Engineer: How does a nanobody engage a surface where acidic side chains, lysines and a few nonpolar groups lie side by side? Covering charged groups means stripping water from them, and that is the problem at this site on PerR, a bacterial peroxide stress regulator of the FUR family.

The target sequence is: MDDILNKYREKGFRLTPQRVSILEFLKDNTDHPTAEDIFSGIKKTHPTISLATVYNTVQALSDIGELTELTINSERKHYDPDTSVHHHIVCTTCKKIADVFVDYSESLHLPEEILSGFQVTGNHVDFSGICTGCVE

The starting nanobody is: QVQLQESGGGLVQPGGSLRLSCAASGTTLKFYSLGWYRQAPGKERELVASINFIGATKYAESVEGRFTISRDNVKNTLYLQMNSLKPEDTAMYYCRDFYTRSWGQGTQVTVSS

Analyst: The structures and outcomes here are all predictions, with no measurements behind them. Numbering is sequential along each chain, not by an antibody scheme. The site includes a polar target loop from Lys27 to Asp31, helical residues such as Glu24, Phe25 and Asp37, and a strand from Lys96 to Ala98.

Engineer: The first step pairs Ser33Arg in the binder's CDR1 with Phe53Ile in CDR2. What happens?

Analyst: The pair comes out far behind the start in the prediction. Originally, Ser33 hydrogen-bonds to target Thr30 and Asp31, while Phe53 rests against target Lys96, Ile97, Ala98 and Cys131. The variant cannot be placed reliably on the target, and this step alone cannot divide the blame.

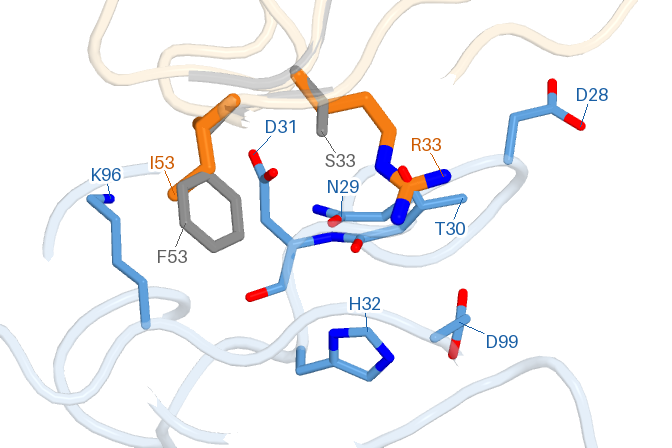
Ser33Arg and Phe53Ile are laid onto the earlier pose, with old side chains gray, new ones orange, and target residues including Thr30, Asp31 and Lys96 blue. Only one of the repeated predictions is pictured each time, with dashes for its possible hydrogen bonds; the discussion ignores those that don't recur across predictions.

Engineer: What about Arg101Lys, in CDR3?

Analyst: That falls behind, so the start remains the running best. Arginine forms a salt bridge with target Glu24 and lies against Ser21, Glu24 and Phe25. Lysine keeps the bridge and hydrogen-bonds to Ser21, but loses Phe25. I infer that touching the ring may matter more than pairing the charges.

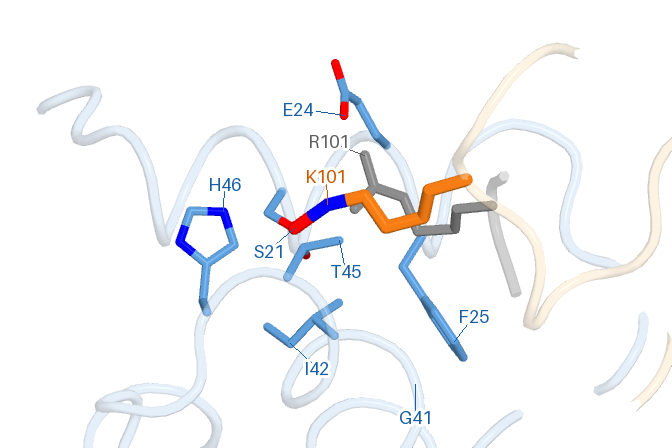
Arg101Lys is shown with target Ser21, Glu24 and Phe25.

Engineer: How does Ser33Arg fare alone?

Analyst: It lands far behind, with no dependable model of the complex. Serine's small hydroxyl suits close hydrogen bonding to the target loop, and its backbone also bonds to target Asp31. Arginine might seem a natural partner for an acidic loop, but it is probably too long for this spot.

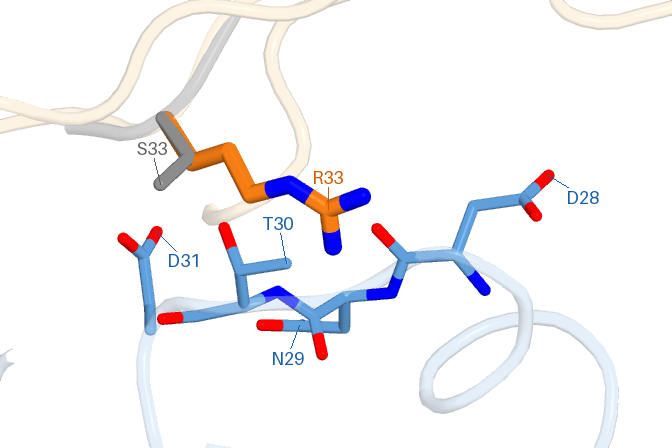
Ser33Arg is laid onto the earlier pose beside target Asp28, Asn29, Thr30 and Asp31.

Engineer: And Phe53Ile alone?

Analyst: The prediction puts it far behind too, and its placement is uncertain. Either half of the first pair is therefore enough for a large setback. Isoleucine is hydrophobic, but its branched chain probably cannot cover the target strand and Cys131 as a flat ring does.

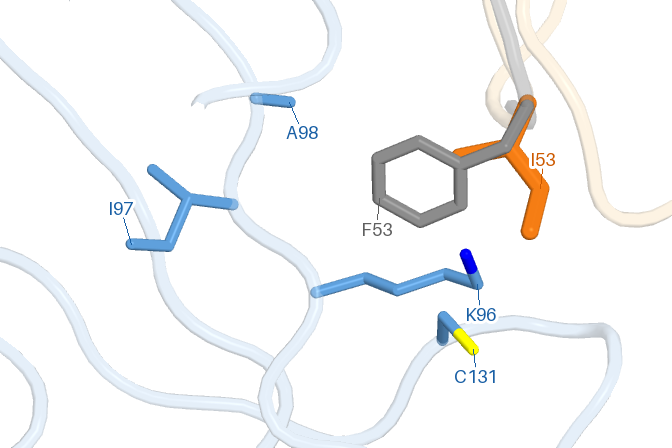
Phe53Ile is overlaid on the earlier pose near target Lys96, Ile97, Ala98 and Cys131.

Engineer: What comes of Tyr32Lys in CDR1 together with Ile54Met in CDR2?

Analyst: They come out far behind the start. Tyr32 only grazes target Asp31 beforehand, and Ile54 sits against target Ala98. The variant has no trustworthy pose, and those modest contacts do not explain so large a drop or show which change causes it.

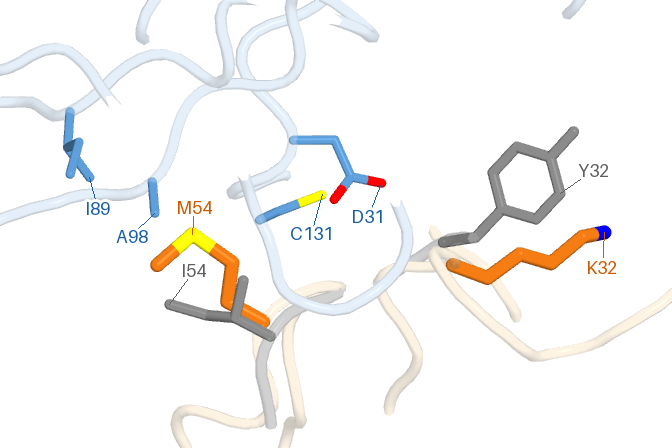
Tyr32Lys and Ile54Met are laid onto the earlier pose with target Asp31, Ile89, Ala98 and Cys131.

Engineer: Where does Leu34Asn, in CDR1, end up?

Analyst: It comes out ahead in the prediction and becomes the running best. Neither leucine nor the more polar asparagine makes a lasting contact with the target, and binder Ile54 loses its contact with target Ala98. The contacts do not explain the gain, though an indirect effect on the shape of CDR1 is possible.

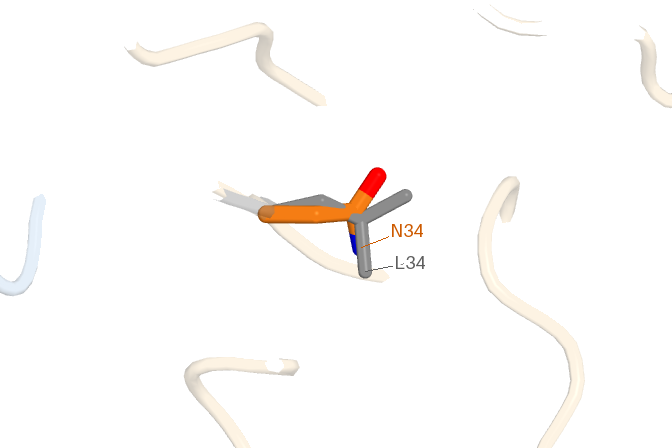
Leu34Asn is shown with no target residue near enough to draw.

Engineer: With Asn34 carried forward, what does Phe98Lys do in CDR3?

Analyst: It drops far behind the running best. The phenylalanine ring lies against target Asp28. Lysine instead hydrogen-bonds to the backbone of target Lys27 and touches Asn29, while the binder's framework Tyr37 loses its hydrogen bond to Asp28. The new contacts apparently cannot replace that arrangement around Asp28.

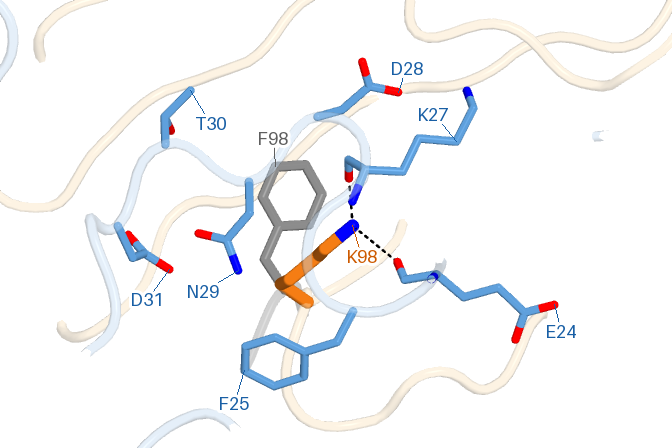
Phe98Lys appears beside target Lys27, Asp28 and Asn29.

Engineer: How does Phe53Ile do on the design with Asn34?

Analyst: Again it comes out far behind. Phe53 covers the same target strand and Cys131 in the running best, whereas the isoleucine variant has no reliable placement. The preference for the ring holds in both backgrounds.

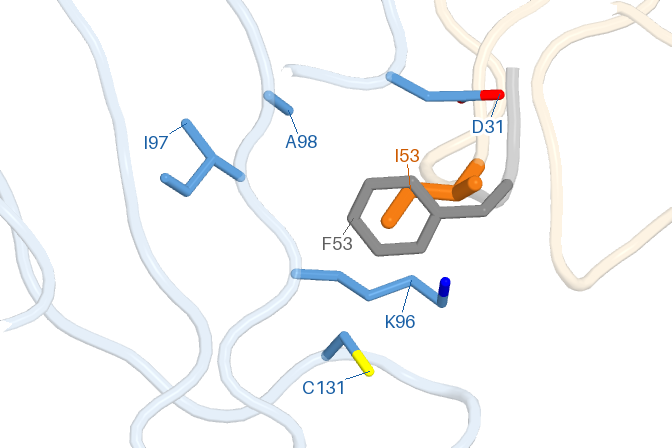
Phe53Ile is shown with target Asp31, Lys96, Ile97, Ala98 and Cys131.

Engineer: What about Tyr32Leu, in CDR1?

Analyst: The prediction places it behind. Both side chains only brush target Asp31, and binder Ile54 even regains its contact with target Ala98. These contacts leave the loss unexplained, and tyrosine stays.

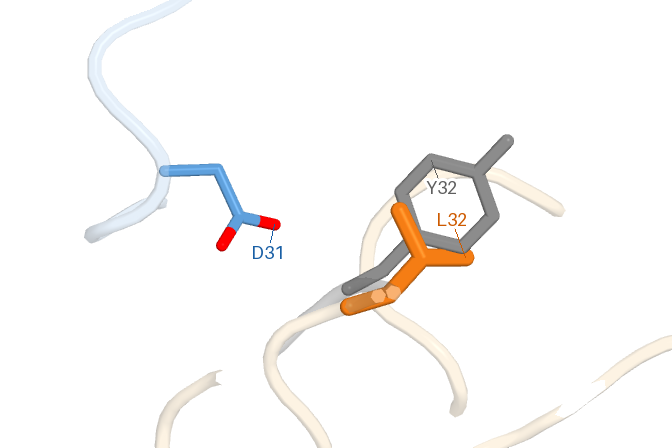
Tyr32Leu is shown beside target Asp31.

Engineer: And Arg101Ala, in CDR3?

Analyst: That comes out ahead and is carried forward. Alanine gives up the salt bridge to target Glu24 but still touches Phe25. Elsewhere, binder Phe98 gains contact with target Asn29, and binder Ser102 hydrogen-bonds to target Lys44.

An exposed salt bridge often contributes little, because both charges are already well served by water. That fits lysine, which keeps the bridge, loses Phe25 and falls behind. The smaller alanine may also let CDR3 settle differently.

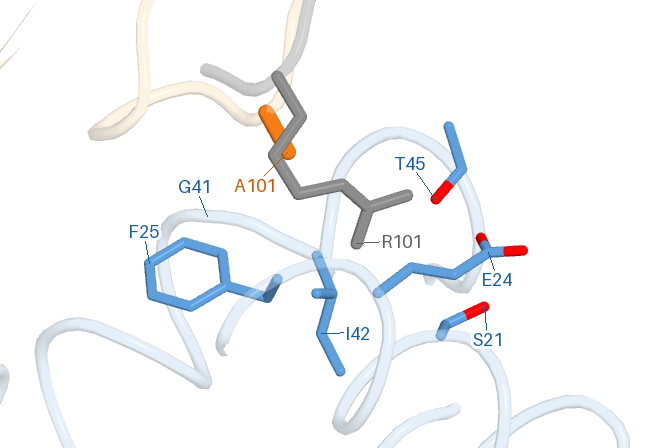
Arg101Ala is shown near target Ser21, Glu24 and Phe25.

Engineer: On the design with Asn34 and Ala101, what follows from Phe53Tyr in CDR2 plus Arg96Trp in CDR3?

Analyst: Together they fall far behind. Tyrosine keeps the same target partners as Phe53. Binder Arg96, however, hydrogen-bonds to the backbone of target Glu24 and Lys27, while tryptophan merely skims Glu24. The bond from binder Ser102 to target Lys44 also disappears. Losing arginine looks the likelier cause, but neither change is tested alone.

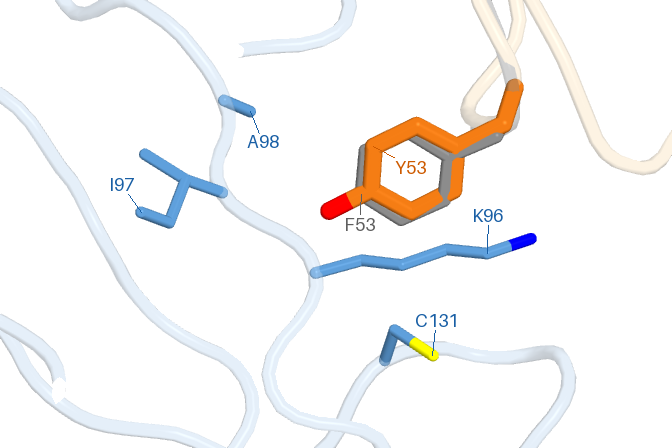
Phe53Tyr is shown against target Lys96, Ile97, Ala98 and Cys131.

Engineer: How does Phe98Leu compare?

Analyst: It comes out far behind in the prediction. Phenylalanine lies against target Asp28 and Asn29, whereas leucine makes only glancing contact with those residues and Phe25. Binder Ser102 again loses target Lys44. Since lysine and leucine both fare poorly, I infer that the ring's breadth and flatness suit this loop.

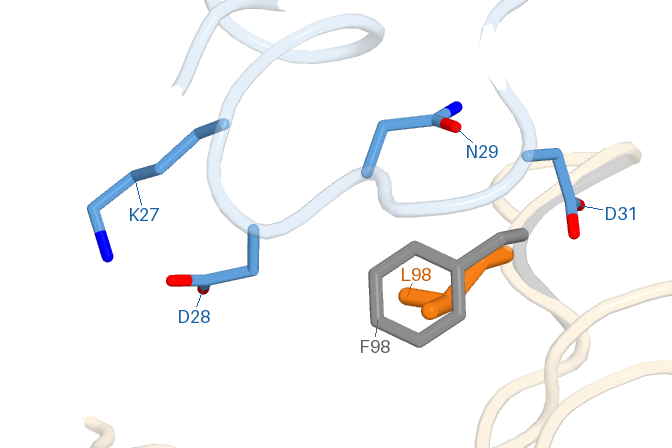
Phe98Leu appears with target Lys27, Asp28, Asn29 and Asp31.

Engineer: What about Phe31Arg in CDR1 combined with Tyr99Ile in CDR3?

Analyst: This pair moves ahead, and both changes join the running best. Binder position 31 keeps its hydrogen bond to target Lys96, which uses the binder's backbone and so can survive a side-chain swap. Tyr99 only brushes target Phe25, Asp37, Ser40 and Gly41, while isoleucine settles against Asp37. Binder Tyr32 also gains firmer contact with target Asp31. A closer fit may explain the gain, but neither change can take the credit alone.

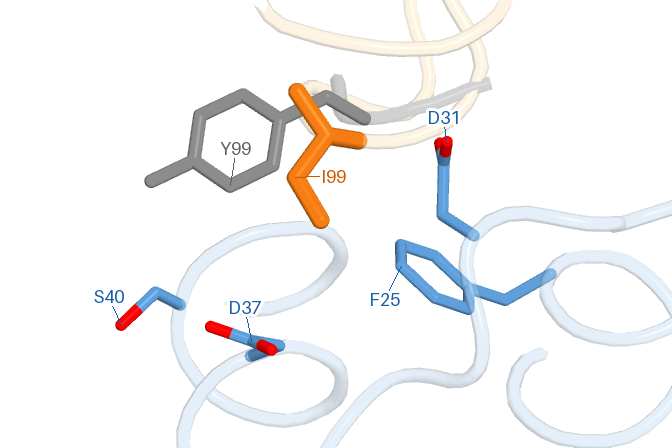
Tyr99Ile is shown with target Phe25, Asp31, Asp37 and Ser40.

Engineer: From there, what does Ser33Asp do in CDR1?

Analyst: It ends up far behind, and the complex cannot be modelled with confidence. Serine's hydrogen bonds are to target Thr30 and Asp31, so aspartate would bring one negative charge close to another. With arginine also far behind, the position seems to favor a small, neutral hydrogen-bonding group.

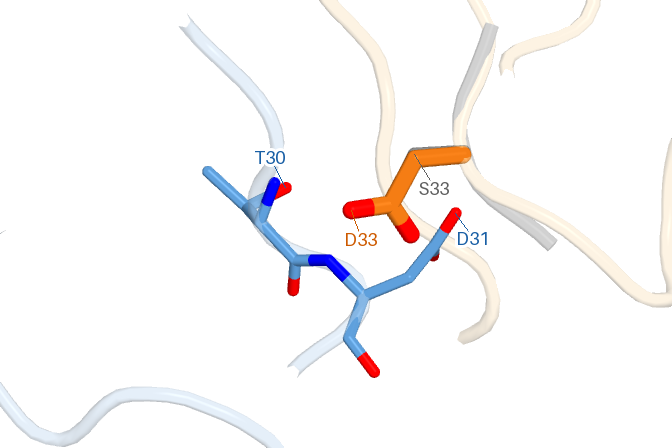
Ser33Asp is laid onto the earlier pose beside target Thr30 and Asp31.

Engineer: And Ile99Val, in CDR3?

Analyst: Valine comes out behind. One carbon smaller, it loses target Asp37 and only grazes Phe25 and Gly41. Binder Tyr32 also loses its contacts with target Asp31 and Lys96, and binder Ala101 loses Phe25. Isoleucine may offer a fit between valine and the bulkier tyrosine that helps seat other residues.

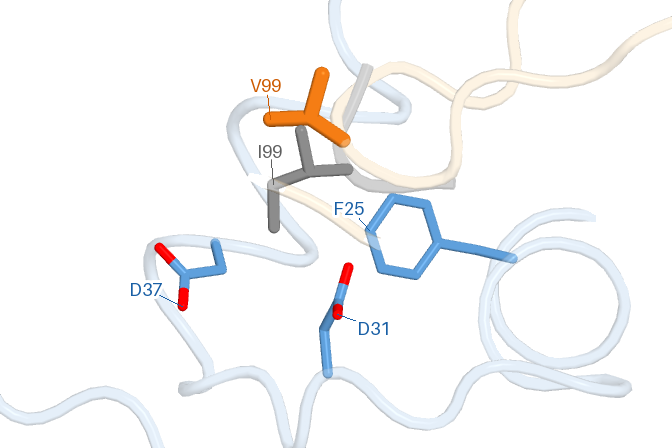
Ile99Val is shown near target Phe25, Asp31 and Asp37.

Engineer: What happens with Arg96Ser, also in CDR3?

Analyst: The prediction puts it far behind, without a credible pose. In the running best, arginine hydrogen-bonds to the backbone of target Glu24, Phe25 and Lys27. Its guanidinium group can donate to several carbonyls at once, which neither serine nor tryptophan can match. That is a plausible reason for both setbacks involving this position.

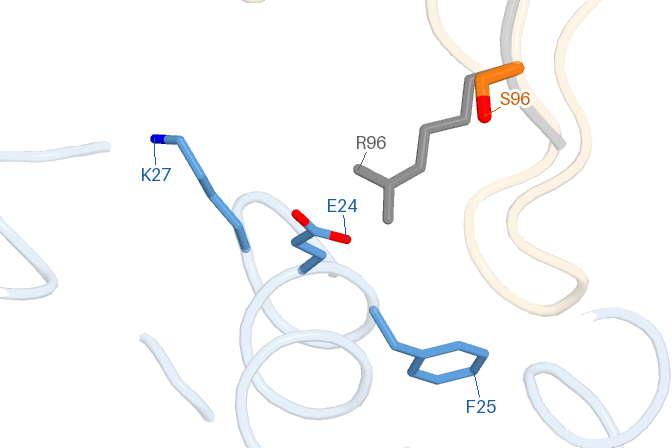
Arg96Ser is overlaid on the earlier pose with target Glu24, Phe25 and Lys27.

Engineer: Which design is best overall?

Analyst: The one carrying Phe31Arg, Leu34Asn, Tyr99Ile and Arg101Ala. It comes out far ahead of the start in the prediction, and its interface is modelled with confidence.

Its sequence is: QVQLQESGGGLVQPGGSLRLSCAASGTTLKRYSNGWYRQAPGKERELVASINFIGATKYAESVEGRFTISRDNVKNTLYLQMNSLKPEDTAMYYCRDFITASWGQGTQVTVSS

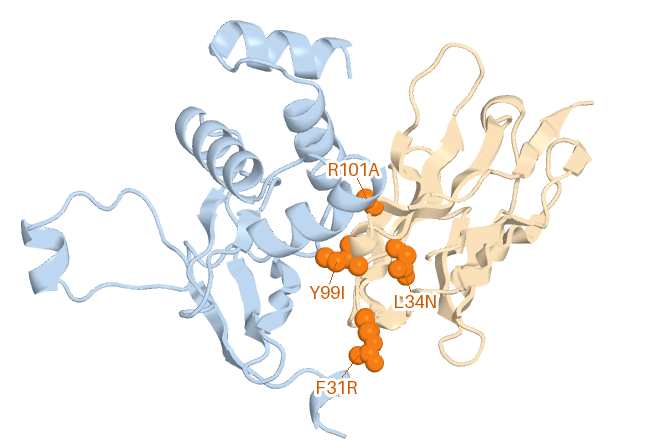
The whole final complex shows the target in pale blue and the binder in pale orange, with side chains that differ from the start as orange spheres.

Engineer: So what does this target want from a binder?

Analyst: The predictions favor keeping four binder positions that carry the interface. Position 33 calls for a small, neutral hydrogen-bonding side chain at target Thr30 and Asp31. Position 96 calls for arginine reaching the backbone of target Glu24, Phe25 and Lys27. Positions 53 and 98 call for aromatic rings, the first over the target strand and Cys131, the second against target Asp28 and Asn29. The binder's framework Tyr37 and Leu47 also meet Asp28, though no step tests them.

Around that core, the predictions favor tyrosine at binder position 32, asparagine at 34, isoleucine over valine at 99, and a small alanine at 101 that still touches target Phe25. They argue against a charge at 33, aliphatic replacements for the rings, and giving up Arg96. Although the site is rich in acids, adding positive charge at 33 or 98 sets the design far back, and the salt bridge at 101 appears dispensable. Shape and well-placed hydrogen bonds look like better guides to predicted binding here than charge matching alone.